Mutating a minibinder against an amidohydrolase-related protein

The target is a bacterial amidohydrolase-related domain-containing protein.

Target sequence: MRGGYKVFDTHTHVGFAAHNGSRYSVDQLLNAMDQAGVDRSIVIPFPVIEDCRSVHDTIGRAVKADPSRLVGAAYVYPLGGRRAFREEVQRCVEEWGFKALKLQPQYQPFHPLQPCTEYVFETALEFGLPVICHTGNGIPAALPSLFMMPARKFPELKIILAHAGGGGMLVGGAIVAALFCPNIYLELSTLMPNHVRQVLAHVPSSRLLIGSDLPENLTTEIDKIVTLSDGKEVRQDILWNTAAALFGGERA

Starting binder sequence: SKDALFYLLLIAFAVEYSEGNPEAQEKLLNLVKKYAKKNDNGKDFEKLLEKIMEILREYFPDFSF

The two are predicted to dock like this:
Amino acid sequence: MRGGYKVFDTHTHVGFAAHNGSRYSVDQLLNAMDQAGVDRSIVIPFPVIEDCRSVHDTIGRAVKADPSRLVGAAYVYPLGGRRAFREEVQRCVEEWGFKALKLQPQYQPFHPLQPCTEYVFETALEFGLPVICHTGNGIPAALPSLFMMPARKFPELKIILAHAGGGGMLVGGAIVAALFCPNIYLELSTLMPNHVRQVLAHVPSSRLLIGSDLPENLTTEIDKIVTLSDGKEVRQDILWNTAAALFGGERA
Amino acid sequence: SKDALFYLLLIAFAVEYSEGNPEAQEKLLNLVKKYAKKNDNGKDFEKLLEKIMEILREYFPDFSF
Repeated sequence: MRGGYKVFDTHTHVGFAAHNGSRYSVDQLLNAMDQAGVDRSIVIPFPVIEDCRSVHDTIGRAVKADPSRLVGAAYVYPLGGRRAFREEVQRCVEEWGFKALKLQPQYQPFHPLQPCTEYVFETALEFGLPVICHTGNGIPAALPSLFMMPARKFPELKIILAHAGGGGMLVGGAIVAALFCPNIYLELSTLMPNHVRQVLAHVPSSRLLIGSDLPENLTTEIDKIVTLSDGKEVRQDILWNTAAALFGGERA
Repeated sequence: SKDALFYLLLIAFAVEYSEGNPEAQEKLLNLVKKYAKKNDNGKDFEKLLEKIMEILREYFPDFSF
């Protein structure tokens, strides 16, 4: 808990980030959670990795050791075909109890409009996995508005736009997507305070999520939500209740 | 269906284009919110885009392709 709020961080990474050299262990994540007052975190492989299966196993063992604090997200190469994609997702769900799927347009790569990878969204729906989609860096494929296509095609699929477009002009497109698609959720990490206020003015807190991305951002992202949100219910929704509804958990 | 997505992508671009003019963008977002709250049976995204473009021309009078 932090400041009397339960906190469910929906965007963290562990492992080695080949694209920038970052390295975070599960123990470092758990320690950062304790220092910031974070109760649960979704744990995602870094976007550039050699072997997703090995990283999934590392995360899976951590989730099994601390299931009250950690939720695993699968990050599977999307261009290897339906069978290969489904097999690794199934393994993560059934062996490790993962509850989310991560997509990264820039680094996988992945384009949300391509028909040849529609099975990605079909697989997520089959296993009841909300999909966490990086938006912002990596345009055009990372444009938040492009995810309206899978959201409209699969209205029961929950789609989380990580970074809500990553700031700047793309936040407007993320807000439009959330307004037209009730199954689109916005995760607010990286947004400047003026853009957080803009999102809060137009999108209900039941569709908004906290994320940190990296452990050093935890206290800043939490305190930003507390400062900019009006009222306890809005703060608790963004910090916990929205994520609890998506990934399992009691309202706080 | 295919035309709906096309108009929605243009609507999203129009809202993005209005970045840096807070008064214009707020008008656009309020209009989008009003249309999004309606039952989507019979939504006219083309008509919404026309209304959005009228607002954009008000704030960006030299706008042209």

All structures and binding effects described here are predicted by computation, and none is measured in a laboratory.

Q: In round 1, E19W/E26R would impair the starting binder's predicted recognition of the target. True?

A: True, and severely. W19 keeps E19's contact with target M169 but not with G168. E26 hydrogen-bonds to target H202, whereas R26 only grazes it, and binder K33 loses its bond there too. New hydrogen bonds from binder E16 and N30 apparently fail to compensate. The starting design remains the baseline.

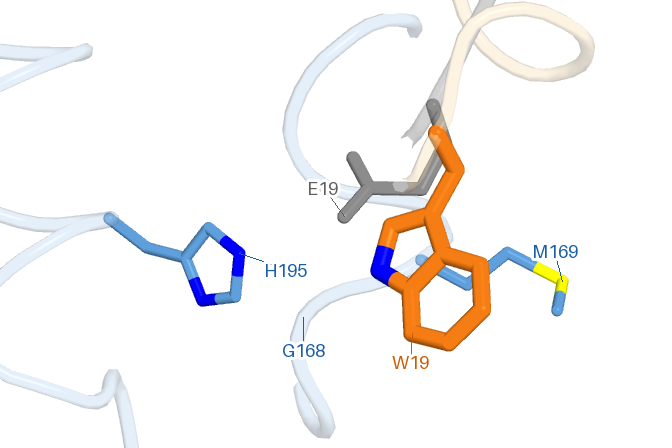
E19W beside target G168, M169 and H195, with the old side chain gray, the new one orange and target residues blue. The close-ups each come from a single predicted structure, whose polar contacts are dashed; the text goes by what most predictions agree on, which may be fewer bonds.

Q: Does the E16D/D40L variant hold the target more tightly in the model?

A: Seemingly yes. E16 lies against target M169, L170 and G173, while the shorter D16 keeps L170 and hydrogen-bonds to the G173 backbone, which glycine leaves accessible. In a binder loop, L40 reaches target F180, where D40 had no lasting contact. Either gain could outweigh losing binder K33's bond to target H202 and binder F45's contact with F180. Both mutations enter the baseline.

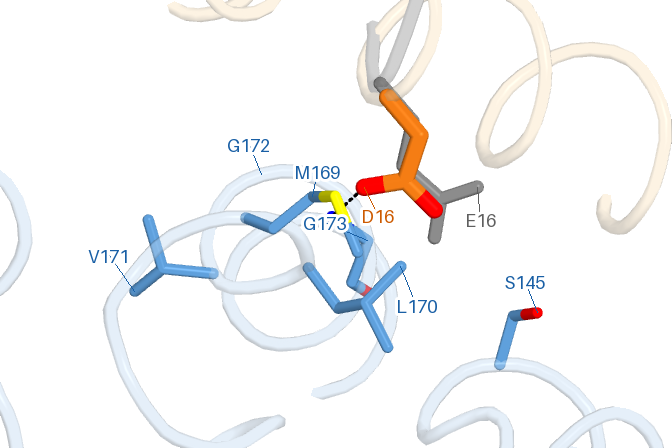
E16D near target M169, L170, G172 and G173.

Q: Is L9A/V15M expected to leave the target bound more firmly than the baseline does?

A: No, far less firmly, and the variant cannot be placed reliably. In the baseline's first helix, L9 rests on target S145 and L146, and V15 on G172 and V176. Alanine may leave a gap, or methionine may crowd a close fit.

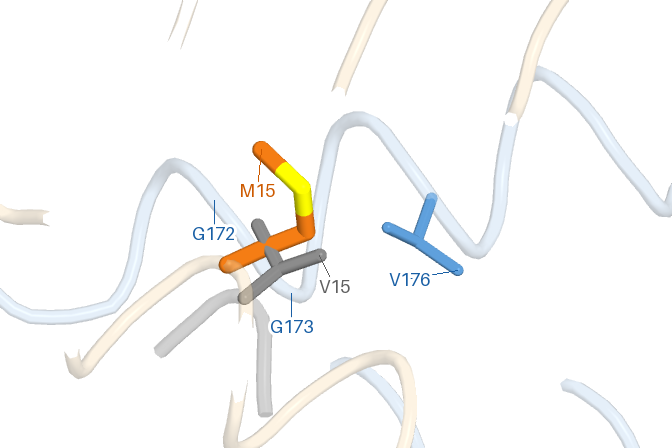
V15M facing target G172, G173 and V176.

Q: Does E19Q/N30Q leave predicted affinity intact?

A: Yes, it is about the same. Q19 touches target M169 as E19 does, suggesting that the charge is dispensable. Q30 settles against target H202, which N30 only brushes, without evident benefit. The baseline stands.

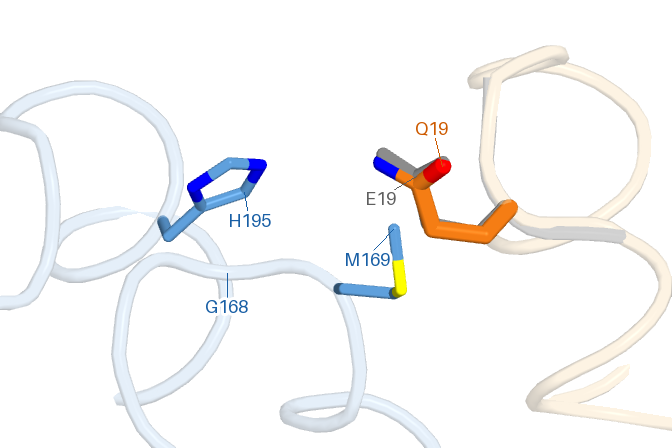
E19Q beside target G168, M169 and H195.

Q: Does K33L/A36Y raise, lower or preserve computed binding?

A: It lowers it sharply. L33 still meets target L179 and H202 but lacks lysine's amine, which bonds to the target A201 backbone. A36 touches target L179 and F180, whereas Y36 keeps only L179, perhaps because its ring fits poorly. Binder E26 also loses its bond to H202. Neither mutation is kept.

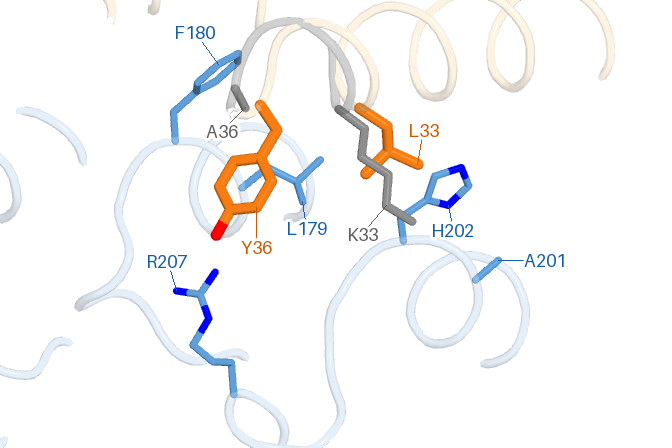
K33L/A36Y with target L179, F180, A201 and H202.

Q: In round 6, L8H/D16E would impair predicted recognition. True?

A: True, by a wide margin. H8 has the same target neighbors as L8 (M148, R152 and F180), but its polar ring probably suits this largely greasy patch less well. E16 touches target G173 without D16's backbone bond, and binder L5 loses target M148. The baseline is unchanged.

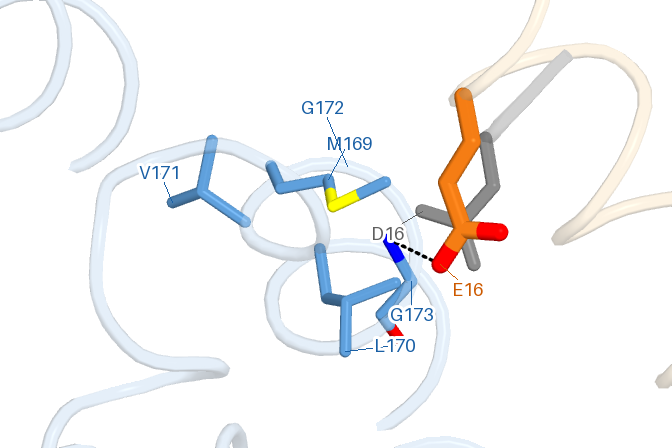
D16E near target L170, G172 and G173.

Q: Does the modelled L9Q/A12I variant grip the target more tightly?

A: Seemingly not; its predicted grip loosens greatly, and no dependable complex emerges. Glutamine puts a polar group where L9 meets target S145 and L146, and isoleucine adds bulk where A12 sits against target V176. Either could unseat the first helix.

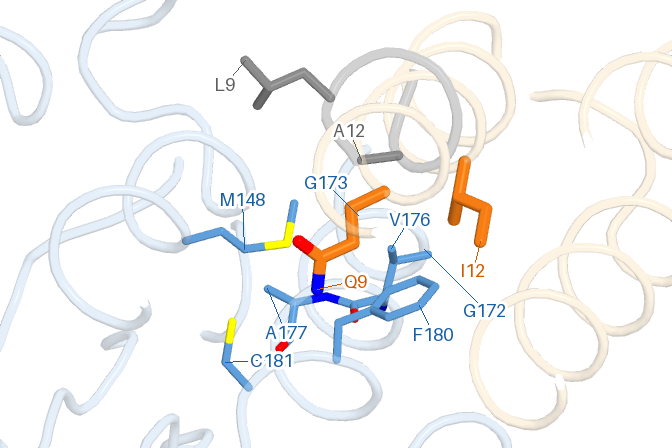
L9Q/A12I laid onto the baseline's pose, near target M148, G173, V176 and F180.

Q: Would L9R/A36L be predicted to bind more firmly than the baseline?

A: No, less firmly. L36 retains alanine's contacts with target L179 and F180. R9 gives up leucine's packing against target S145 and L146 and merely skims L113, L146 and M148. That makes position 9 the likelier cause, though it is not tested alone.

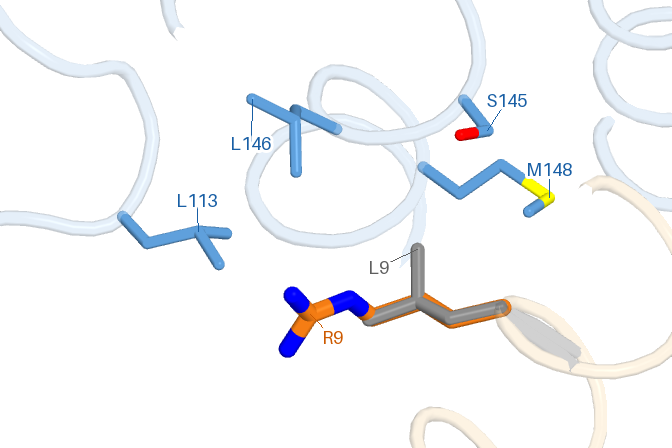
L9R among target L113, S145, L146 and M148.

Q: Does computed affinity survive D16W/K33M intact?

A: No, it drops steeply, leaving the binding arrangement uncertain. The mutations remove the side chains that bond to the target backbone at G173 and A201. Tryptophan may also be too large for the space aspartate occupies.

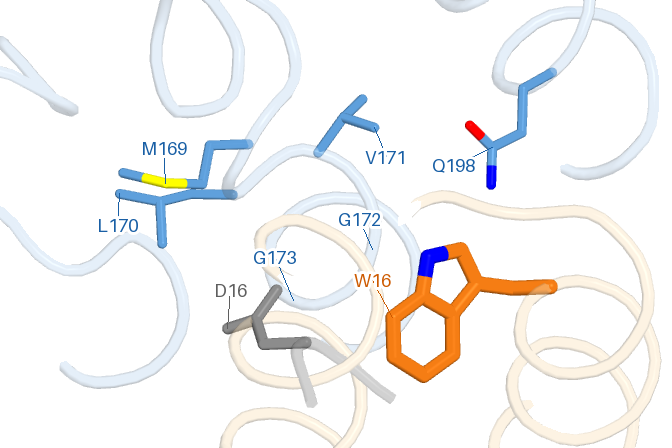
D16W laid onto the baseline's pose, near target M169, L170 and G173.

Q: Is predicted binding raised, lowered or preserved by V15I/L48K?

A: Lowered. I15 meets target G172 and V176 just as V15 does, while K48 loses L48's faint touch on target F180. Binder Y35 and F45 now contact that ring, and L40 leaves it. Crowding at 15 or this rearrangement may be responsible, but the contacts do not settle it.

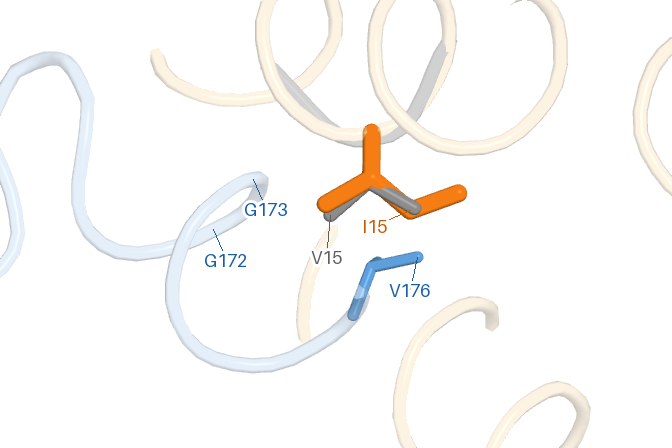
V15I facing target G172, G173 and V176.

Q: In round 11, L5M/L29S would impair modelled recognition. True?

A: True, greatly. M5 keeps leucine's contacts with target M148 and M149 and adds L146, and binder D16 gains a bond to the target G172 backbone. However, L29 spans target I175, Q198 and H202, while the small, polar S29 reaches only H202. That lost packing probably dominates.

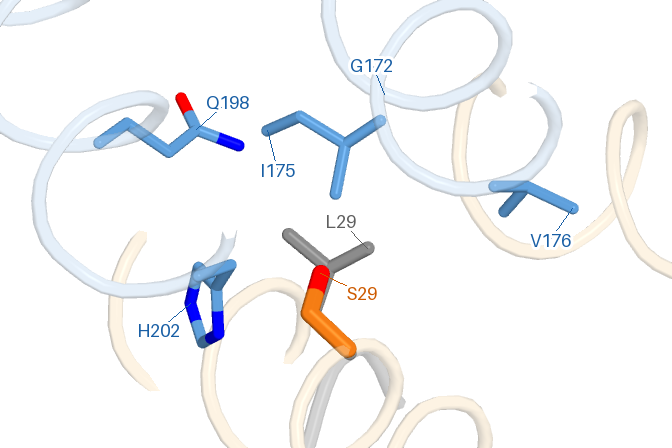
L29S with target I175, Q198 and H202.

Q: Is the S18A/L40V variant predicted to hold on more tightly?

A: Seemingly not; its grip stays similar. Neither residue at 18 engages the target consistently. The shorter V40 loses target F180, but binder F45 and L48 close against it and K33 regains its bond to target H202, which may compensate. The baseline still carries only E16D/D40L.

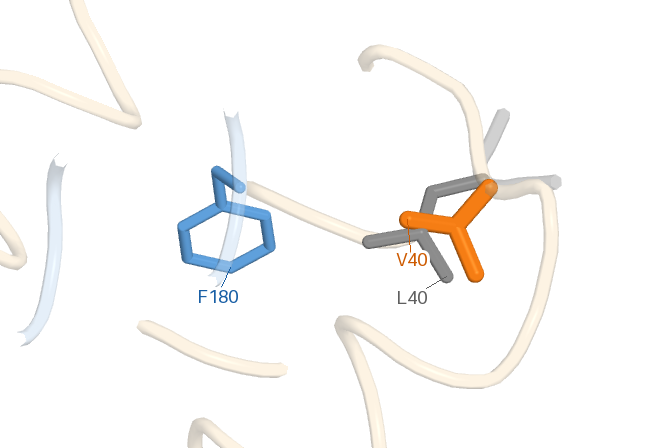
L40V beside target F180.

Q: Does Q25I/N30M leave the target more firmly bound in the prediction?

A: No, much less firmly, with no trustworthy placement of the binder. Isoleucine cannot reproduce Q25's hydrogen bond to target Q198. N30 hardly reaches target H202, so the loss at 25 is the simpler explanation, although M30 could contribute.

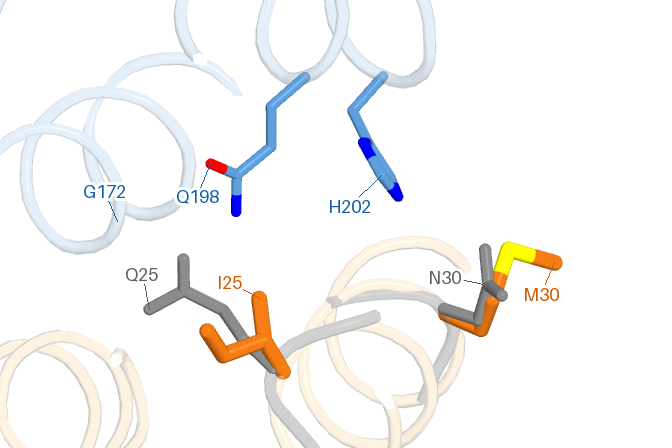
Q25I/N30M near target G172, Q198 and H202.

Q: Does Q25H/E26Q leave expected affinity intact?

A: No, it drops. H25 preserves the hydrogen bond to target Q198, but Q26 loses E26's bond to target H202, and binder E19 slips off target M169. A carboxylate may partner that histidine better than a neutral amide does.

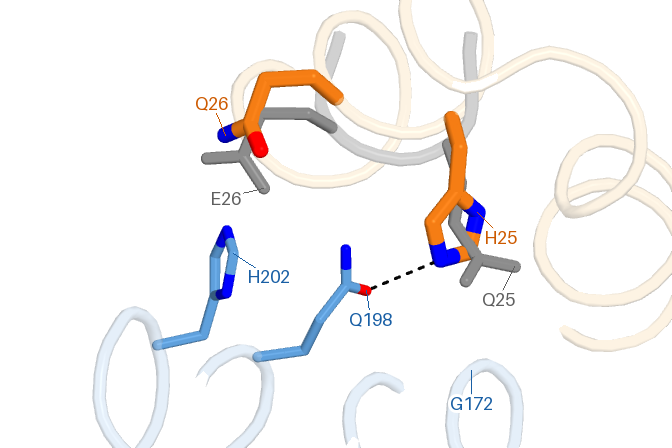
Q25H/E26Q near target G172, Q198 and H202.

Q: Does K33M/L48G raise, lower or preserve predicted binding?

A: It lowers it drastically, and the model finds no convincing complex. Methionine cannot make K33's bond to the target A201 backbone. L48 only grazes target F180, but glycine there could destabilize the binder's third helix.

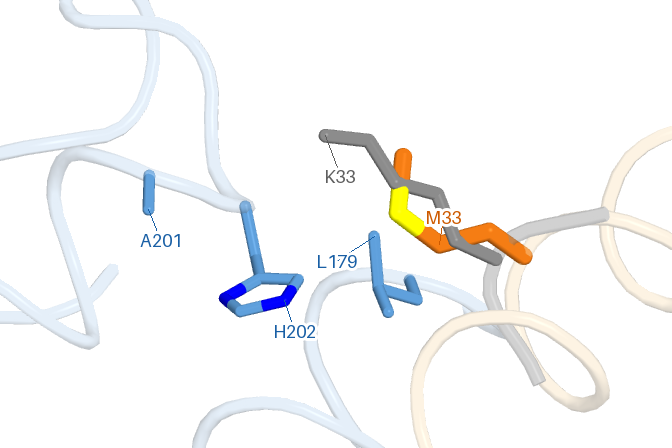
K33M with target L179, A201 and H202.

Q: In round 16, L8M/L40Q would impair computed recognition. True?

A: Not true; it stays about level. M8, hydrophobic like leucine, keeps target M148, R152 and F180. Q40 lets go of F180 while binder F45 and L48 move in, again suggesting that L40 is replaceable. The baseline stays as it is.

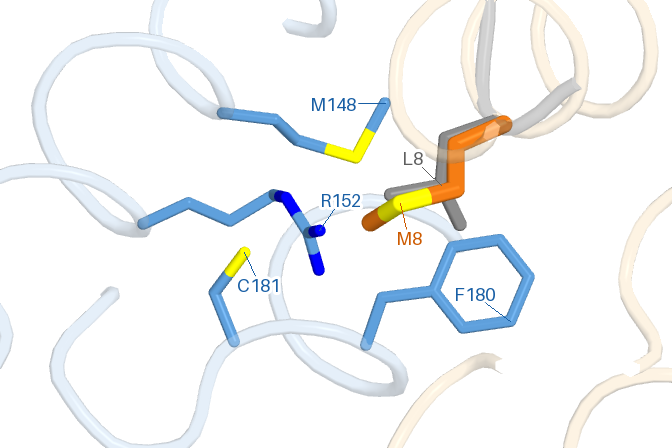
L8M among target M148, R152, F180 and C181.

Q: Does the L8M/E19A variant hold the target more tightly in the model?

A: Seemingly yes. M8 keeps leucine's target partners, A19 still touches target M169, and binder F45 returns to target F180. Alanine may suit the nonpolar M169 better than glutamate does. However, L8M's previous appearance includes L40Q, so neither mutation is isolated. Both enter the baseline.

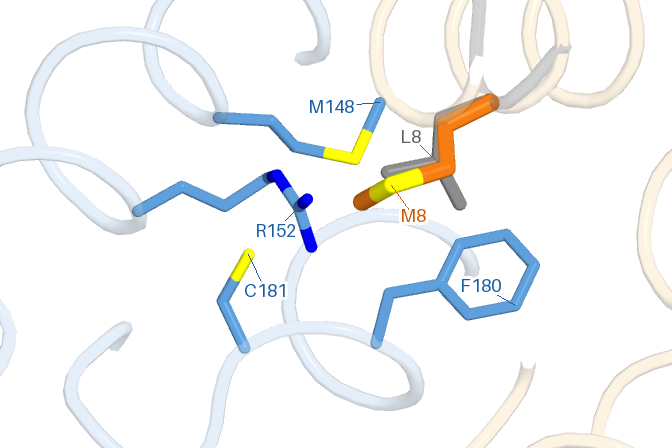
L8M among target M148, R152, F180 and C181.

Q: Is E46K/R57K predicted to leave the target bound more firmly than this baseline does?

A: No, about as firmly. Both positions lie in the binder's third helix and make no lasting target contact before or after, which probably explains why even a charge reversal is tolerated. Neither mutation is adopted.

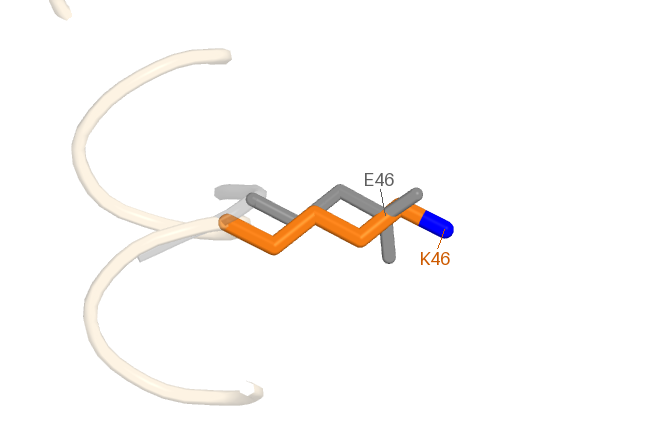
E46K, with no target residue close enough to be drawn.

The best design carries L8M/E16D/E19A/D40L. It is predicted to bind far better than the start, and its interface is modelled with confidence.

Final binder sequence: SKDALFYMLLIAFAVDYSAGNPEAQEKLLNLVKKYAKKNLNGKDFEKLLEKIMEILREYFPDFSF

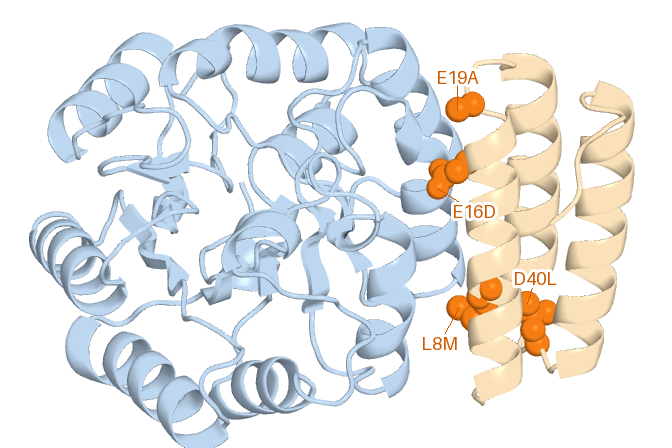
The final complex, with the target pale blue, the binder pale orange and side chains that differ from the start as orange spheres.

The predictions favor a hydrophobic binder face with well-placed hydrogen bonds. On the first helix, that means L5 and leucine or methionine at 8 around target M148, L9 against target S145 and L146, and compact A12 and V15 against target V176. On the second, L29 covers target I175, while V32 and A36 meet target L179 and F180. Binder F45 and L48 also border F180, and position 40 appears tolerant.

The favored polar residues are D16 for the target G173 backbone, Q25 for target Q198, E26 for target H202 and K33 for the target A201 backbone. Binder position 19 seems to need no charge and accommodates alanine.

Because the mutations come in pairs, each preference is an inference. Still, the predictions argue against added bulk at binder positions 12, 15, 16, 19 and 36, small or polar replacements at 9, 29 and 48, histidine at 8, and side chains that give up the hydrogen bonds at 16, 25, 26 and 33.